Our target is F3N42_14335, a UPF0102 family protein from Gammaproteobacteria, possibly represented here by a single domain.

The target sequence: MKPHPRGAEWEQRAEQYLRDRGLQTLERNFHCRLGELDLVMRDGEATVFVEVRYRHGDGHGGGLGSVTRAKRLKIVRAAGIFLSRRPRLATGPCRFDVVAITGEPRAPRFDWVRAAFDAY

The starting design, a 70-residue minibinder: MKLEELKAIIRSILNDKSKKNIDNYIYFYFALKKALNNGEIKDEELKKEAEKAIKKGFKIIDEMVEKEEQ

Folding the sequences together gives this model.
């Protein structure tokens, strides 16, 4: 029995959603002392850092695609550390996306916000 | 980004004499990465310097993270 099955399950569903749309997984659940990354994906030449958000219910996802300034800072820090350890990715393009998931667990809706925020 | 600001960022990283703030290096890294990938750097020598600064910035970031973990 997993202690937080909804979080891990929604990340897995977001991952599959993106894979179905041509992205490739590079890493799941990257952790460092300065922050965390839910998913790191490859989209062509771009490295894509994906934040997964879920809200139960029907149509109040309007703010779900936005990320607070404090959360952006933690994601950017983790992304910088991730890239510093992977020189092959370092000079290529990257972006920060959000996958917002709403609705019932059996019939979720996915809203993929490409380039949801900038690092700088 | 203005050309002079870009040059200043590159020189700051390459000459790393004083900065102790990891957020500055991460910010500079992402700024340089965007400039390179958007074609904002036309001069080939400046482009090479920017790429060198990115690689040095990695080393600085890694060292700062390792130091904090000790």

The target's site combines a helical stretch from Leu73 to Ala90, the loop from Thr91 to Pro93, and the strand residues Cys94 and Phe96. Loops carrying Arg33 and Leu34, and Asp118 to Tyr120, complete it. The binder meets this surface with its second and third helices.

Every structure and binding effect here comes from computation, and none from measurement. Each round changes the best design so far, which we call the parent.

## Round 1: Ser18→Glu

We begin in a binder loop, where Ser18 has no steady contact with the target. The predicted outcome of Ser18→Glu is a wash. The glutamate finds no partner either, which probably explains why the added charge matters so little. The parent stays.

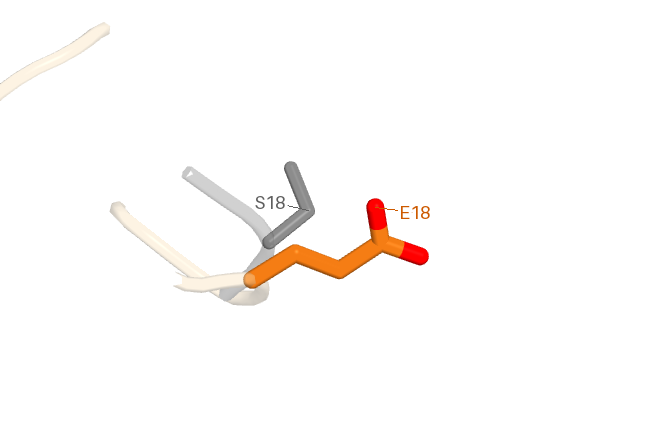
Ser18→Glu, with the old side chain gray and the new one orange; target residues, blue in these close-ups, are too distant to appear. These views use one predicted model apiece and draw its polar contacts as dashes; only those that persist from model to model count as bonds in the text.

## Round 2: Phe30→Val

On the binder's second helix, Phe30 lies against the target's Val76, Ala79, Gly80, Leu83, Cys94, Phe96 and Ala119. The computed effect of Phe30→Val is strongly unfavorable. The variant has no reliable docking position. Valine is hydrophobic too, but is probably far too short to fill this nonpolar pocket, and we keep phenylalanine.

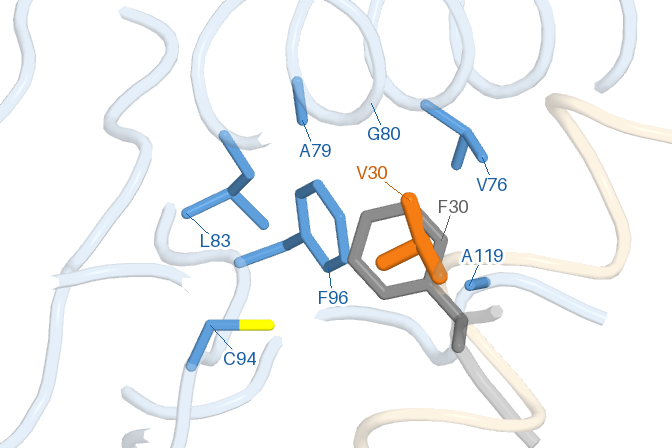
Phe30→Val beside the target's Val76, Ala79, Gly80, Leu83, Cys94, Phe96 and Ala119.

## Round 3: Lys33→Gln/Glu68→Met

The binder's Lys33 hydrogen-bonds to the target backbone at Leu89, Ala90 and Gly92 and rests on Pro93 and Cys94. Its Glu68 only grazes the target's Arg33 and Leu34. The modelled interface with both changes is likely better than the parent's.

Gln33 keeps the bond to Gly92 and sits against Gly92 and Cys94. Met68 leans on the target's Leu34 and bonds through its own backbone to Arg33, while the binder's Lys34 loses the target's Tyr120. A neutral amide may suit the backbone-lined loop, and methionine may suit leucine, but we cannot divide the credit. Both changes enter the new parent.

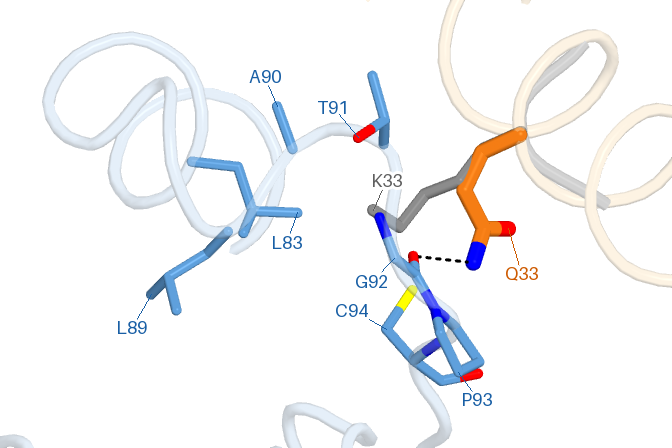
Lys33→Gln beside the target's Leu83 and the stretch from Leu89 to Cys94.

## Round 4: Ile26→Val/Phe30→Trp

The binder's Ile26 covers the target's Val76, Arg77 and Gly80, next to the pocket holding Phe30. With Ile26→Val/Phe30→Trp, the binder is expected to bind less tightly.

Val26 only brushes Val76 and Arg77, and Trp30 retains most pocket contacts but loses Gly80. New contacts elsewhere, with the target's Pro87, Thr91 and Tyr120, do not compensate. The shorter residue, the bulkier ring or both may spoil the fit, and neither is kept.

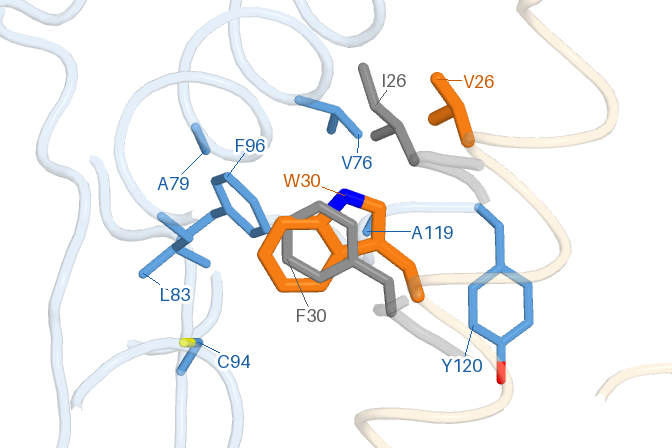
Ile26→Val/Phe30→Trp with the target's Val76, Ala79, Leu83, Cys94, Phe96, Ala119 and Tyr120.

## Round 5: Asn37→Tyr

The binder's Asn37 hydrogen-bonds to the backbone of the target's Thr91 and lies against Gly92 and Pro93. In the prediction, Asn37→Tyr performs worse than the parent. Tyrosine holds on to Pro93 alone, and some peripheral contacts shift. A small amide probably meets this loop's backbone in a way the large ring cannot, so Asn37 stays.

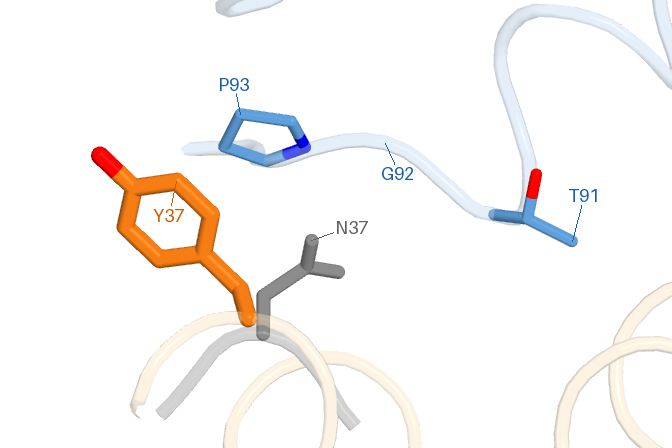
Asn37→Tyr at the target's Thr91, Gly92 and Pro93.

## Round 6: Ile54→Arg

On the binder's third helix, Ile54 touches the target's Ala90 and Thr91. The Ile54→Arg variant is predicted to perform on par with the parent. Arginine keeps Thr91 but loses Ala90. The binder's Gln33 and Asn37 give up some loop contacts, while its Lys34 regains the target's Tyr120. These shifts may roughly cancel, and we retain the parent.

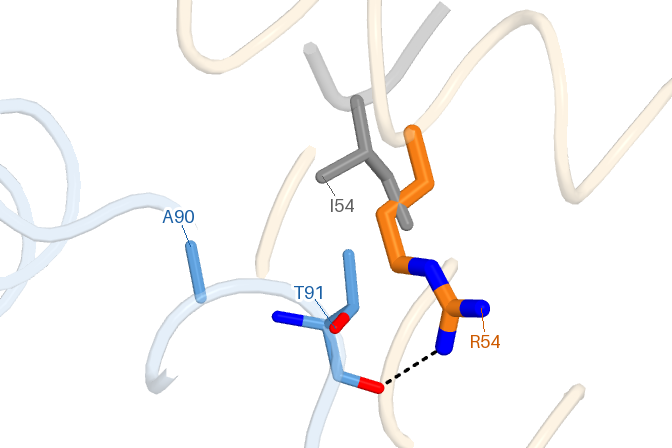
Ile54→Arg next to the target's Ala90 and Thr91.

## Round 7: Tyr29→Asp

The binder's Tyr29 rests on the target's Leu83 and Ala90 and hydrogen-bonds to the Ala90 backbone. For Tyr29→Asp, the computed outcome is a large gain.

Yet Asp29 makes no steady contact with the target, and the only addition is between the binder's Lys34 and the target's Tyr120. The contacts do not explain so large an effect. Perhaps the tyrosine ring crowds the interface, and removing it lets the helix settle. This variant becomes the parent.

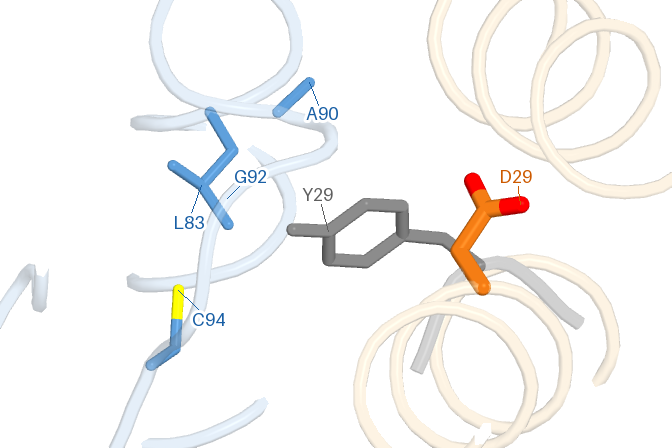
Tyr29→Asp near the target's Leu83, Ala90, Gly92 and Cys94.

## Round 8: Phe30→Met/Leu36→Val

The binder's Phe30 still fills its pocket, while Leu36 just reaches the target's Thr91. The predicted effect of Phe30→Met/Leu36→Val is unfavorable.

Met30 keeps only the target's Ala79, Phe96 and Ala119, Val36 has no lasting contact, and the binder's Ile54 slips off Ala90. A flexible chain plausibly fills the pocket less well than a flat ring, though the valine may share the blame. We drop both.

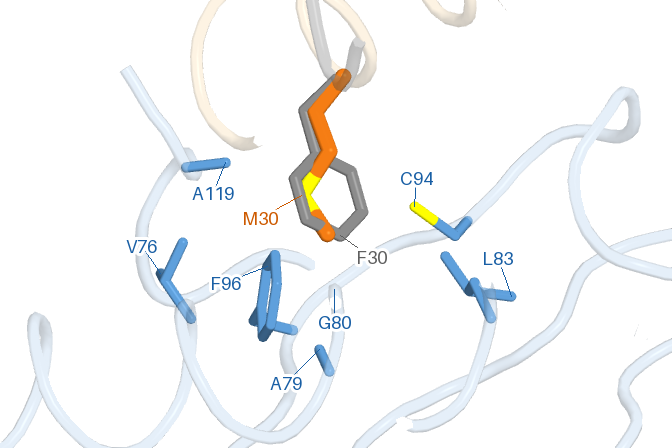
Phe30→Met among the target's Val76, Ala79, Gly80, Leu83, Cys94, Phe96 and Ala119.

## Round 9: Asp62→Phe

In the current parent, the binder's Asp62 only skims the target's Ser84 and Arg85. With Asp62→Phe, the modelled interface is likely better than the parent's. The ring settles against both residues. Although aspartate looks a natural partner for arginine, an aromatic face can cover its long side chain, and that coverage may be worth more than a loose charge pairing. Phe62 is carried forward.

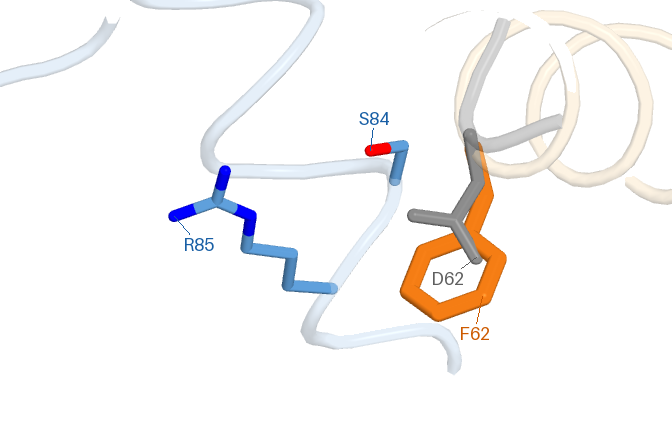
Asp62→Phe against the target's Ser84 and Arg85.

## Round 10: Ala31→Leu/Glu51→Tyr

The binder's Ala31 sits against the target's Tyr120, and its Glu51 has slight contact with Thr91. With Ala31→Leu/Glu51→Tyr, the binder is expected to bind far less tightly. The model gives no dependable arrangement for the complex. Both changes add bulk, and leucine may lack room beside Tyr120, but neither is tested alone. The parent stands.

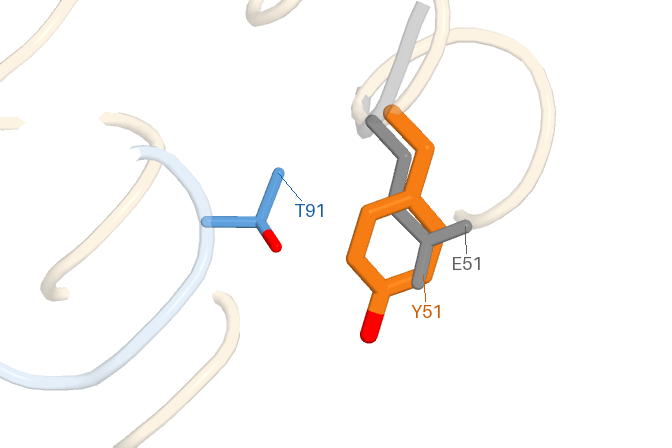
Glu51→Tyr near the target's Thr91, with the variant laid onto the parent's pose.

## Round 11: Leu36→Ala/Phe58→Gly

The binder's Leu36 grazes the target's Thr91, while Phe58 spreads across Gly80, Leu83, Ser84 and Ala90. This variant is predicted to perform far worse than the parent, and its placement on the target becomes uncertain. Glycine removes a broad packing surface and tends to destabilize helices, making it a natural suspect, but the alanine could matter too. Neither goes forward.

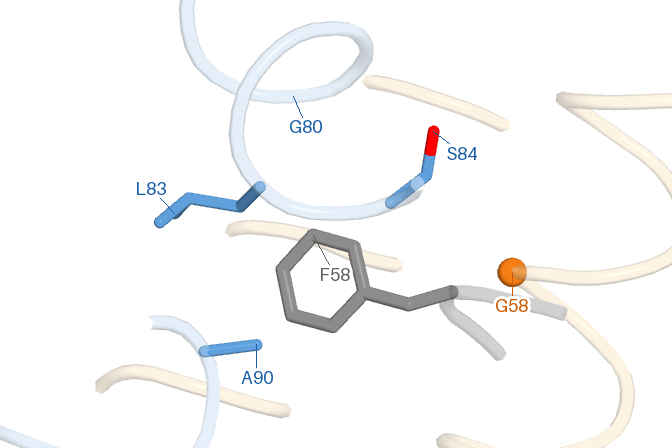
Phe58→Gly facing the target's Gly80, Leu83, Ser84 and Ala90.

## Round 12: Met68→Tyr

By now the binder's Met68 touches the target's Arg33 and Leu34 only lightly. In the calculation, Met68→Tyr performs worse than the parent. Tyrosine brushes Arg33 and no longer reaches Leu34. A flexible nonpolar chain may suit this edge better than a rigid ring, although such faint contacts are thin evidence. Methionine stays.

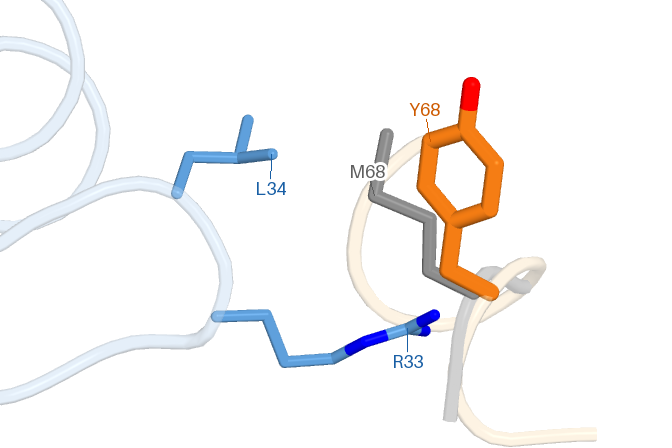
Met68→Tyr beside the target's Arg33 and Leu34.

## Round 13: Lys20→Tyr

Lys20 sits in a binder loop with no regular partner on the target. The predicted outcome of Lys20→Tyr is a large loss. Tyr20 has no partner either, yet the binder's Gln33 and Asn37 both lose their hydrogen bonds to the backbone of the target's Gly92. The effect seems indirect, perhaps through the loop's shape and the seating of the second helix. We keep lysine.

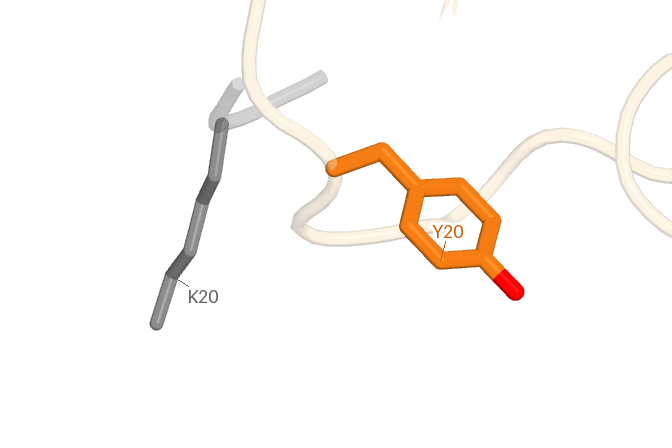
Lys20→Tyr, with the parent laid onto the new pose and no target residue near enough to draw.

## Round 14: Ile26→Ala/Phe62→Ile

The binder's Ile26 contacts the target's Val76, Arg77 and Gly80, and its Phe62 covers Ser84 and Arg85. The computed effect of shrinking both is strongly unfavorable.

Ala26 scarcely reaches Val76, Ile62 keeps only Ser84, and the binder's Ile61 loses the target's Ile81 and Ser84. Thinner packing along the target helix is the likely cause, though we cannot apportion it between the changes. Both are discarded.

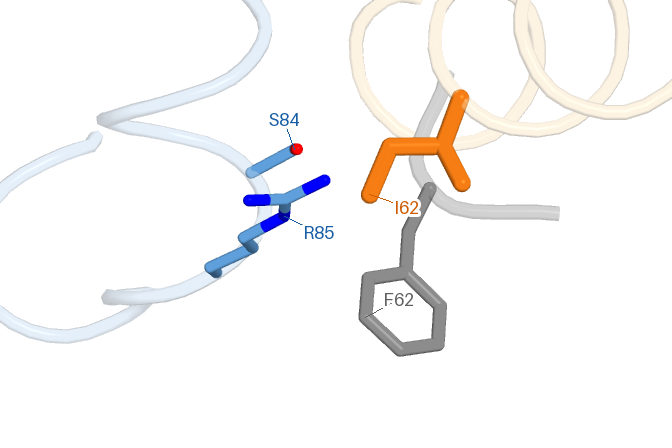
Phe62→Ile at the target's Ser84 and Arg85.

## Round 15: Leu36→His

Here the binder's Leu36, with its marginal contact to the target's Thr91, changes alone. The predicted interface for Leu36→His is likely much worse than the parent's, and no trustworthy pose emerges.

So faint a contact cannot explain this. Leucine may instead support the binder's own fold, which would also fit the predicted losses in rounds 8 and 11. It cautions us against blaming those entirely on the phenylalanine changes. Leu36 remains.

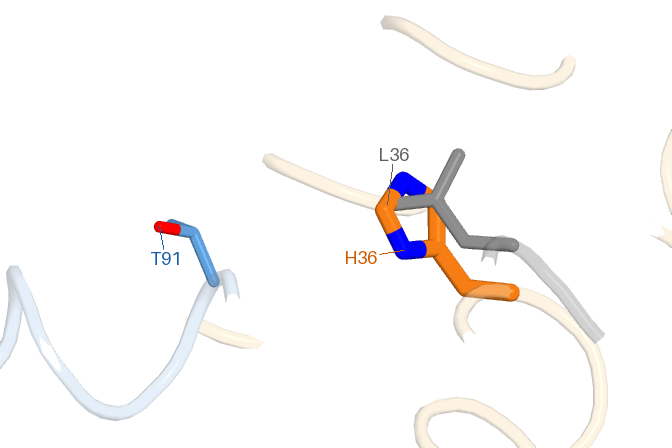
Leu36→His near the target's Thr91.

## Round 16: Asp29→Ala

The binder's Asp29 has no persistent contact with the target. With Asp29→Ala, the binder is expected to bind about as tightly. Alanine makes no steady contact either. Since a small neutral residue serves about as well, the predicted gain in round 7 probably comes from removing tyrosine rather than adding negative charge. The parent keeps Asp29.

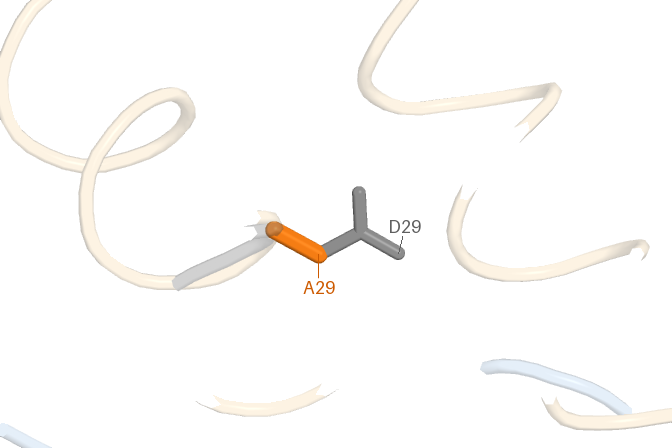
Asp29→Ala, with no target residue close enough to show.

## Round 17: Ile61→Ser

The binder's Ile61 lies against the target's Ile81 and Ser84. The modelled Ile61→Ser variant performs far worse than the parent. Serine hardly reaches Ile81, and the binder's Ile22, Ile26 and Tyr27 lose the target's Leu34, Gly80 and Tyr120, respectively. A small polar residue probably leaves a gap that unsettles both binding helices. We keep isoleucine.

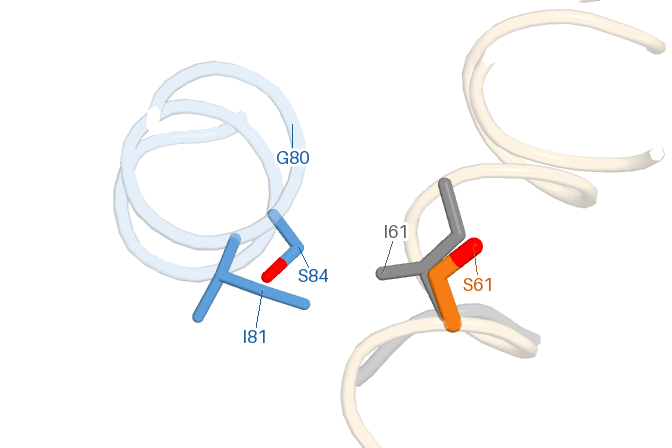
Ile61→Ser beside the target's Gly80, Ile81 and Ser84.

## What this target wants

The best design is the one from round 9, carrying Tyr29→Asp/Lys33→Gln/Asp62→Phe/Glu68→Met. It is predicted to bind far better than the start, with a confidently modelled interface.

Its sequence: MKLEELKAIIRSILNDKSKKNIDNYIYFDFALQKALNNGEIKDEELKKEAEKAIKKGFKIIFEMVEKMEQ

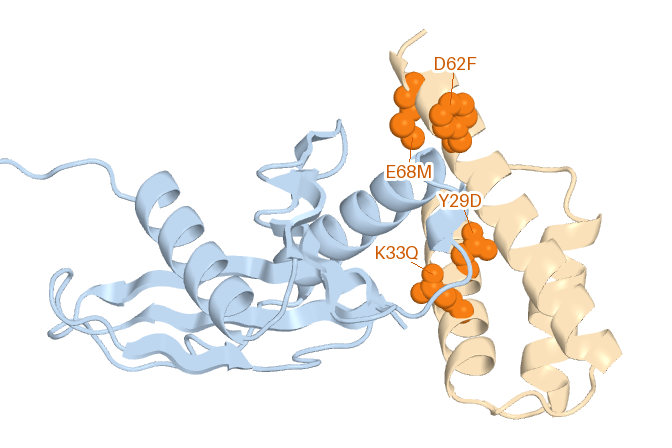
The final complex, with the target pale blue, the binder pale orange and side chains that differ from the start as orange spheres.

The predictions favor a hydrophobic center, with the binder's Phe30 in the pocket between the target's helix and its Cys94 and Phe96. Around it, the binder's Ile26, Phe58, Ile61 and Phe62 cover the target helix. The evidence for substantial nonpolar side chains is direct at positions 30, 61 and 62, and comes from paired changes at 26 and 58.

Along the target's loop from Ala90 to Pro93, the favored design offers backbone hydrogen bonds from the amides of Gln33 and Asn37. At the edges, the binder's Asp23 and Lys34 form salt bridges with the target's Arg77 and Asp118, though neither is tested here. The predictions also favor a small residue at binder position 29, and methionine over tyrosine at 68.

They disfavor shrinking the hydrophobic center, placing tyrosine at binder position 29 or 37, and enlarging positions 31 and 51 together. They also favor preserving the binder's Lys20 and Leu36, which seem to matter despite having little or no contact with the target.